Researcher: The target is a GIY-YIG nuclease family protein from Qipengyuania sp.

Target sequence: MEERLKAGFVYILTNRKDGVLYLGVSNDLATRIEQHRSGAVSSFTKKYQCHRLVWFEQFENVHDAREVERRMKAWKREWKVRRIEEINPQWDDLVVHL

Starting minibinder: SEEERRILLSFMIRYLEMSIESGNIVASDASPEEKIAALKKLLKEVEKAIAEVEKMKGPAFRNLVEALKKHKRLIERMIRRLEAQ

Modelled complex:
Amino acid sequence: MEERLKAGFVYILTNRKDGVLYLGVSNDLATRIEQHRSGAVSSFTKKYQCHRLVWFEQFENVHDAREVERRMKAWKREWKVRRIEEINPQWDDLVVHL
Amino acid sequence: SEEERRILLSFMIRYLEMSIESGNIVASDASPEEKIAALKKLLKEVEKAIAEVEKMKGPAFRNLVEALKKHKRLIERMIRRLEAQ
């Protein structure tokens, strides 16, 4: 049986500029963001209204993405903030209508 | 500036959309040949975006160029994997 290749995303959600950070991983980012916004997948993002997509990176497969997400969970906040601000200094929401 | 912010945001949205599209192509039920053709078409769009962002001045635009180049290399690897099937 041939295993299908599925790309993976690591992503960061926030509630506002310099706000609370949520780090996640998904092989279907569009669906996952919608699930966060509806409150379906995380009590944390529901509680803090943490729905603004401010950073992402795609990897060849979800396993690589999970490894990176695991490493990034151990990062200091300022390292995550630096990663966001390198391409998104104003923390603009990247999702217009996924 | 506000204009630069809008331009940067527009490019970042394109980057997100192209990243989602490449994942959708790979995950689809299309034949390997159809996936390769679609990824090659998308690769041209990524190259076009790189060329457009390279015209912009500022560190965020330079960092976005590097992110787009990384994404280009990822798409190239997707194509090579499909060709090896």

Modeller: All structures and binding effects here are computed predictions, not measurements.

Researcher: I'd welcome your opinion on whether M12A pushes the binder's affinity up or down.

Modeller: Down, and the predicted fall is large. Met12, in the binder's first helix, rests against target Ile87, Asn88 and Leu94. With alanine, no reliable binding arrangement emerges, probably because a methyl group cannot fill that largely hydrophobic patch. The starting design stays as the reference, the best so far, on which each round builds.

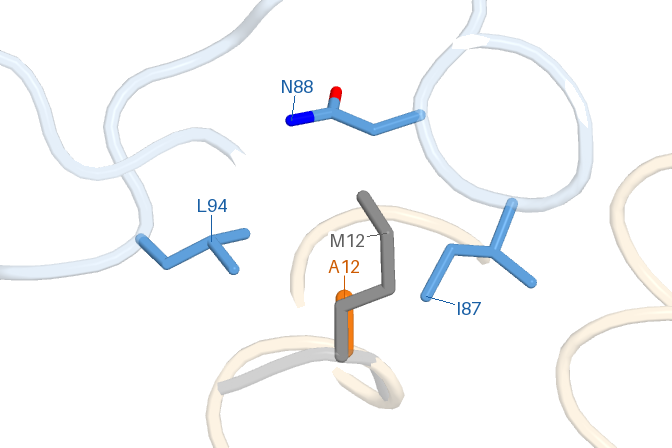
M12A beside target Ile87, Asn88 and Leu94, with the old side chain gray, the new one orange and target residues blue. The close-ups each come from a single predicted structure, whose polar contacts are dashed; the description keeps to bonds found in a majority of the models.

Researcher: Could N63R weaken the interaction with the target?

Modeller: Yes, it is predicted to weaken it greatly. Asn63, in the binder's third helix, lies against target Glu86 and hydrogen-bonds to its backbone. Arginine might seem suited to a glutamate, but the binder's placement becomes uncertain. It may be too long to reproduce that backbone bond.

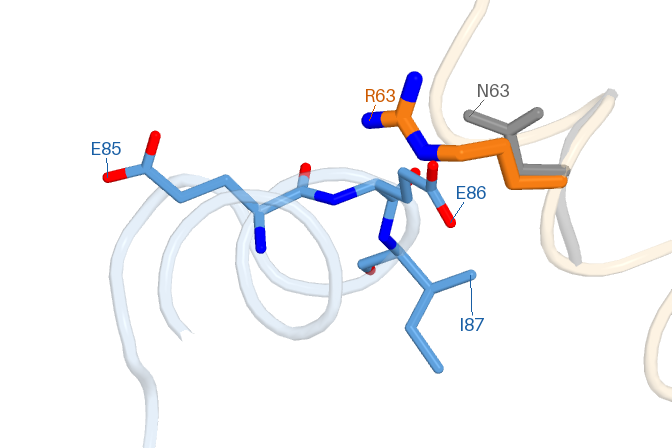
N63R near target Glu85, Glu86 and Ile87.

Researcher: Assume G23L were introduced. Is binding predicted to drop?

Modeller: Yes, predicted to drop sharply. Binder Gly23, in the first helix, only grazes target Ala7 and Gln58, whereas leucine reaches target Ala7, Phe9 and Asn27. However, the binder shifts, parting its Ser19 from target Phe56 and its Leu74 from target Glu60. The added bulk seems to buy local contacts at the expense of the overall fit.

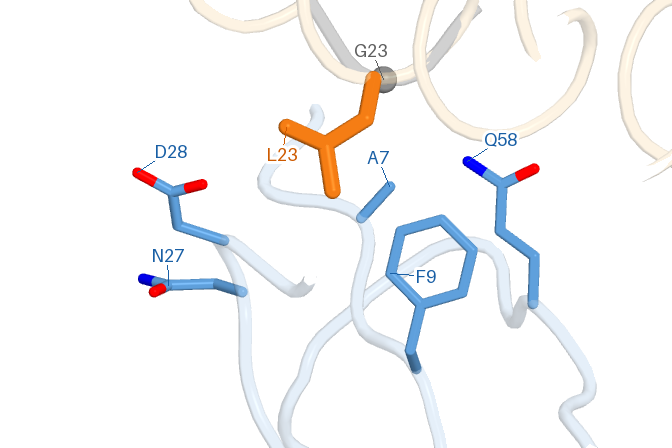
G23L among target Ala7, Phe9, Asn27 and Gln58.

Researcher: Which way does N63D push affinity?

Modeller: Far down, by prediction. The binder has no dependable position once its Asn63 becomes aspartate. The size is similar, but aspartate's side chain cannot donate a hydrogen bond to the backbone of target Glu86, and its charge may repel that glutamate.

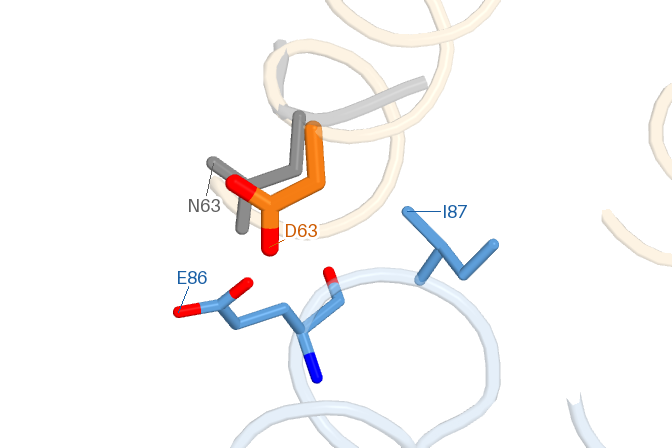
N63D beside target Glu86 and Ile87.

Researcher: Could M78N with Q85Y weaken the interaction?

Modeller: Yes, a large loss is expected. Binder Met78, in the third helix, brushes target Ala7 and Gln58, while asparagine brushes target Glu60. At the binder's end, Gln85 has no lasting partner, and tyrosine gains contact with target Glu2. These contacts don't explain the loss, and neither substitution can be singled out.

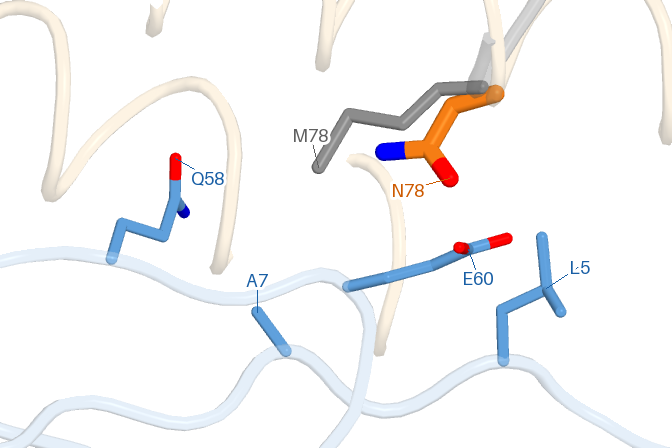
M78N with target Leu5, Ala7, Gln58 and Glu60.

Researcher: Suppose the next round brings R5L. Is binding predicted to drop?

Modeller: Yes, predicted to drop steeply. Binder Arg5, early in the first helix, touches target Gln90 and forms a salt bridge with target Asp92. Leucine cannot pair with that charge, which may be why the complex becomes poorly defined.

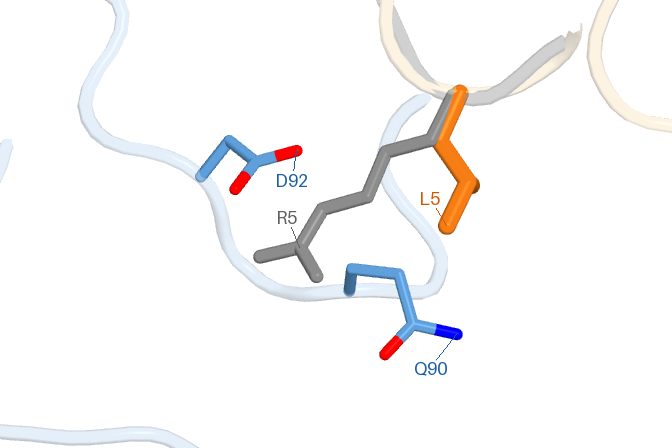
R5L near target Gln90 and Asp92.

Researcher: Do N63V and L64N together move affinity up or down?

Modeller: Down, by a wide computed margin, with no trustworthy docking. Valine lacks the amide that binder Asn63 offers to the backbone of target Glu86. Neighbouring binder Leu64, which skims target Ile87, turns polar. Either change could be responsible.

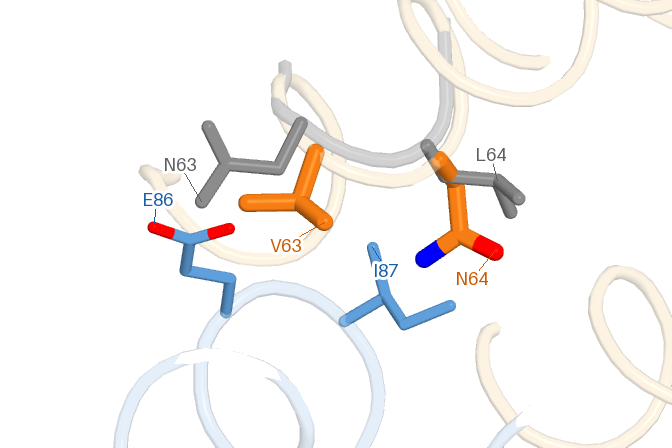
N63V and L64N beside target Glu86 and Ile87.

Researcher: Could M12Q with Y15R weaken the interaction?

Modeller: Yes, the pair is predicted to weaken it severely. In the first helix, binder Met12 covers target Ile87, Asn88 and Leu94, and binder Tyr15 leans on target Phe56. Both hydrophobic contacts pass to more polar side chains, and the binder finds no clear seat. This round alone cannot separate their effects.

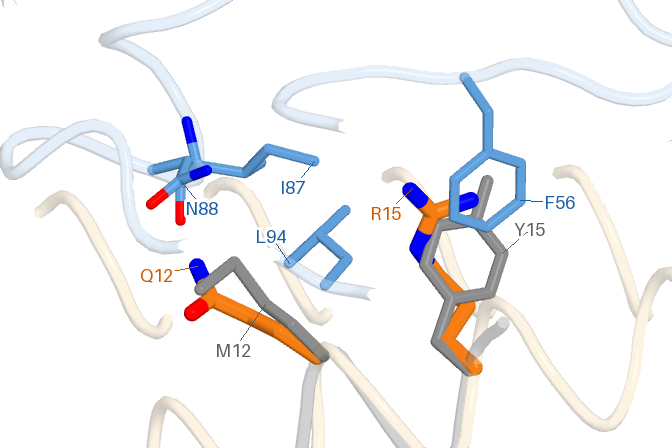
M12Q and Y15R with target Phe56, Ile87, Asn88 and Leu94.

Researcher: Assume Y15R were introduced alone. Is binding predicted to drop?

Modeller: No, it's predicted to rise. Like tyrosine, arginine lies against target Phe56, but it also hydrogen-bonds to that residue's backbone. Its long stem and polar tip apparently let it do both jobs. Binder Ala60 and Leu64 also settle against target Ile87. The previous variant differs only by M12Q, which points to glutamine as the problem there. Y15R is carried forward in the new reference.

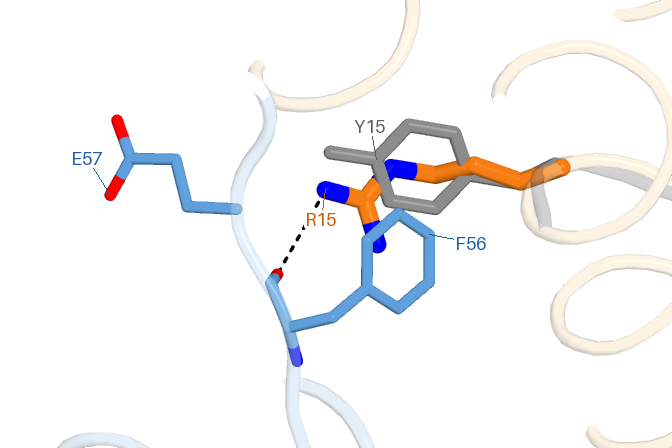
Y15R beside target Phe56 and Glu57.

Researcher: I'd welcome your view on which way L16I with S19L pushes affinity.

Modeller: Down, heavily, in the prediction. Binder Leu16 nestles against target Leu53, Phe56 and Leu94. A helical turn later, binder Ser19 meets target Phe9 and Phe56 and makes a backbone hydrogen bond with target Gln58. The variant cannot be placed reliably. Isoleucine's earlier branch may fit poorly, or leucine may crowd position 19.

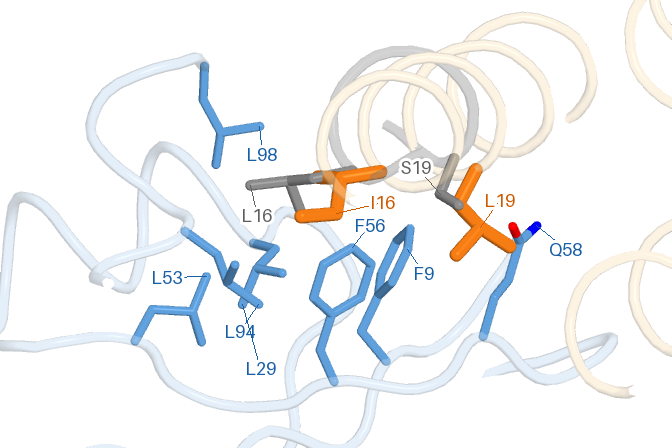
L16I and S19L among target Phe9, Leu53, Phe56, Gln58 and Leu94.

Researcher: Could H71L weaken the interaction?

Modeller: Yes, modelled binding is much weaker. Binder His71, midway along the third helix, hydrogen-bonds to target Gln58. Leucine's side chain cannot, and the bound arrangement becomes doubtful, suggesting that this spot needs a polar partner.

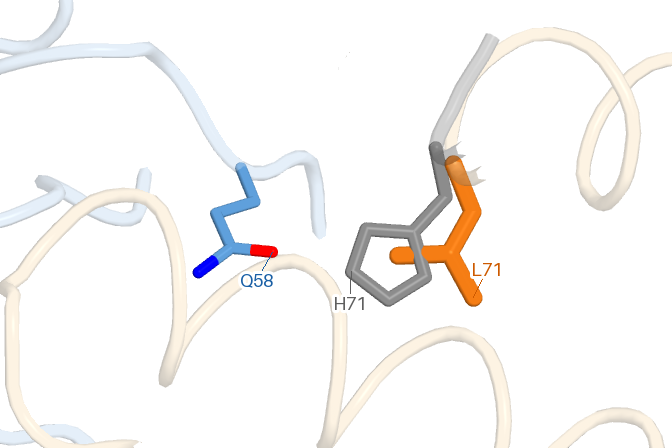
H71L beside target Gln58.

Researcher: With A60S, is binding predicted to drop?

Modeller: Yes, predicted to drop a long way. Binder Ala60, in the third helix, sits against target Ile87 and Pro89. Serine instead touches and hydrogen-bonds to target Glu60, while binder Ile13 loses target Val96. Such different partners suggest a repositioned binder, perhaps because a hydroxyl suits the original nonpolar spot poorly.

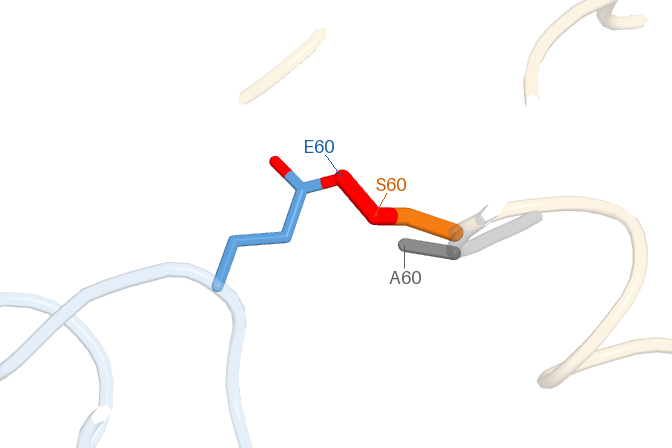
A60S with target Glu60.

Researcher: Does M12I with L64N send affinity up or down?

Modeller: Down, with a large predicted loss and no settled complex. In the reference, binder Met12 and Leu64 both contact target Ile87. Isoleucine stays hydrophobic but lacks methionine's reach and flexibility, while asparagine puts an amide against a nonpolar surface. Either or both may matter.

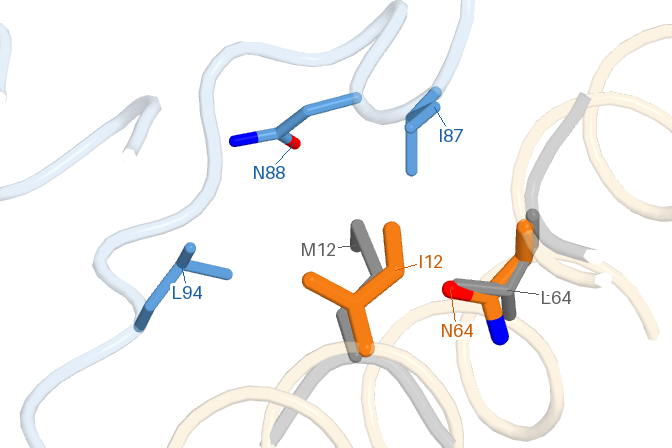
M12I and L64N near target Ile87, Asn88 and Leu94.

Researcher: Could R81E weaken the interaction?

Modeller: Yes, it is expected to weaken it greatly. Binder Arg81, late in the third helix, forms a salt bridge with target Glu60. After the charge reversal no convincing placement remains, plausibly because attraction becomes repulsion.

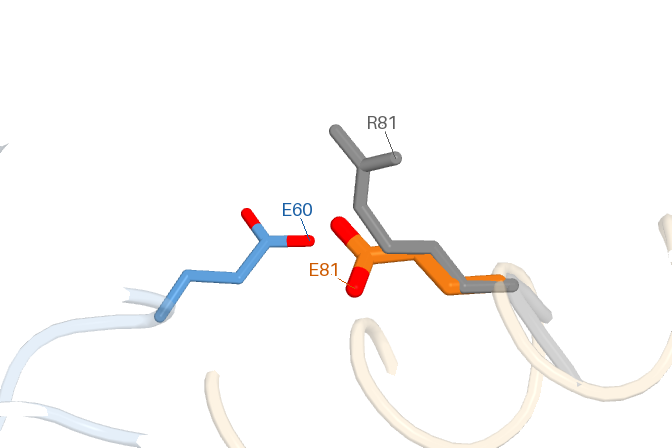
R81E beside target Glu60.

Researcher: Assume A60Q and L74G were introduced. Is binding predicted to drop?

Modeller: Yes, predicted to drop sharply, leaving the binder's position unresolved. Glutamine may be too large where binder Ala60 meets target Ile87 and Pro89. Glycine removes the side chain that binder Leu74 lays across target Gln58, Phe59 and Glu60, and may loosen the third helix. Their separate contributions are unknown.

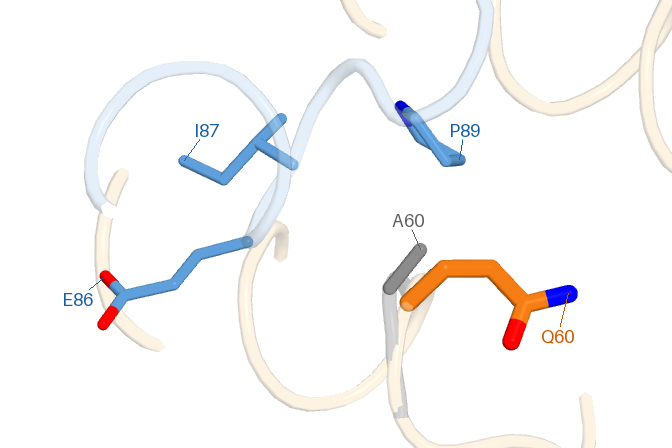
A60Q near target Glu86, Ile87 and Pro89.

Researcher: What's your opinion of N63M with R81T: affinity up or down?

Modeller: Far down, as computed, with no well-defined binding mode. Methionine cannot make the hydrogen bond from binder Asn63 to target Glu86, and threonine cannot make the salt bridge from binder Arg81 to target Glu60. Losing either could explain it, in line with earlier rounds at both positions.

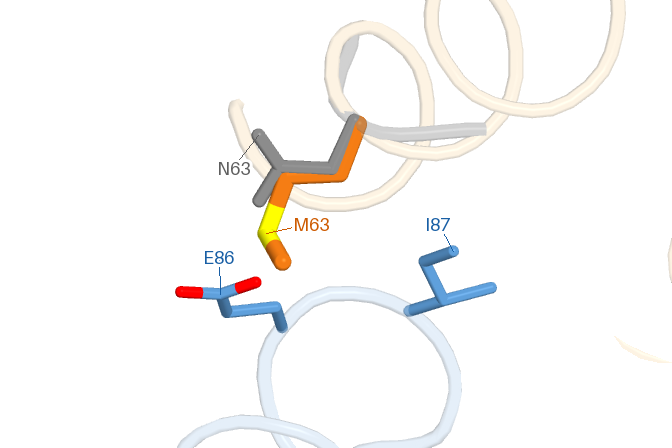
N63M beside target Glu86 and Ile87.

Researcher: Could R15K with L74M weaken the interaction?

Modeller: Yes, predicted binding is far weaker. Both substitutions look conservative, yet the docking becomes uncertain. Lysine may not reproduce the bond from binder Arg15 to the backbone of target Phe56, and methionine may fit target Gln58, Phe59 and Glu60 less snugly than leucine. The blame cannot be divided.

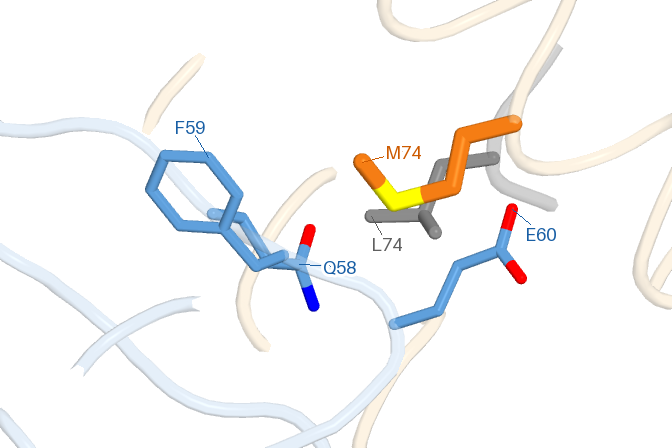
L74M with target Gln58, Phe59 and Glu60.

Researcher: Suppose L9K and S19A come together. Is binding predicted to drop?

Modeller: No, it's predicted to rise, and both join the reference. In the first helix, binder Lys9 contacts target Asp92 as leucine does. Its charge may suit that acid, although no salt bridge appears. Binder Ala19 keeps serine's contacts with target Phe9 and Phe56 and the backbone bond with target Gln58, so the hydroxyl seems dispensable. Alanine also favors helices and may suit those aromatic neighbours. The partners are unchanged, so the contacts don't establish the cause, and neither substitution earns sole credit.

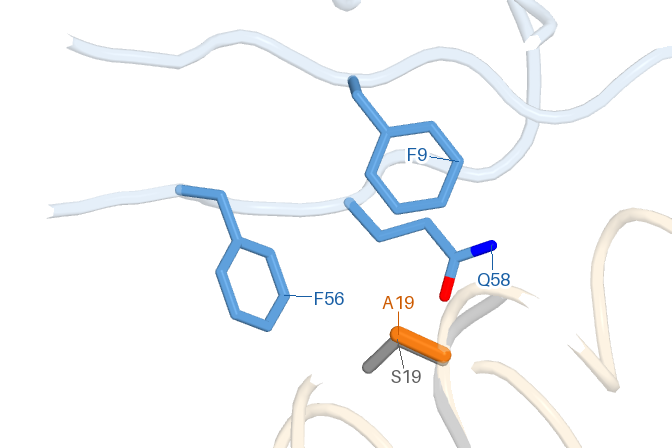
S19A among target Phe9, Phe56 and Gln58.

Researcher: Which design is best overall?

Modeller: The one carrying L9K, Y15R and S19A. It is predicted to bind far better than the start, with a confidently modelled interface.

Final sequence: SEEERRILKSFMIRRLEMAIESGNIVASDASPEEKIAALKKLLKEVEKAIAEVEKMKGPAFRNLVEALKKHKRLIERMIRRLEAQ

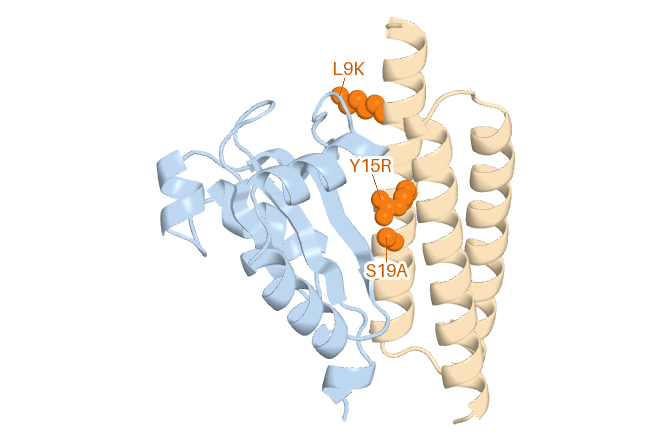
The final complex, with the target pale blue, the binder pale orange and the L9K, Y15R and S19A side chains as orange spheres.

Researcher: What does this target want from a binder?

Modeller: The predictions favor a close-fitting hydrophobic centre, with binder Met12 and Leu16 covering target Ile87, Leu94, Leu53 and Phe56, and binder Ala60 and Leu64 adding to the cover of Ile87. They favor small residues at binder positions 19, 23 and 60, and accept lysine at 9 alongside alanine at 19.

Around that centre they favor specific polar partners: binder Arg15 and Asn63 for the backbones of target Phe56 and Glu86, and binder Ser22 and His71 for target Gln58. Positive side chains meet the target's acids, with binder Arg5 at Asp92 and binder Arg77 and Arg81 at Glu60.

On the binder, they argue against making position 12 small or polar, putting bulk at 23 or a hydroxyl at 60, replacing Asn63, making 71 nonpolar, or giving up the positive charge at 5 or 81. An added contact looks worthwhile when the existing fit survives it.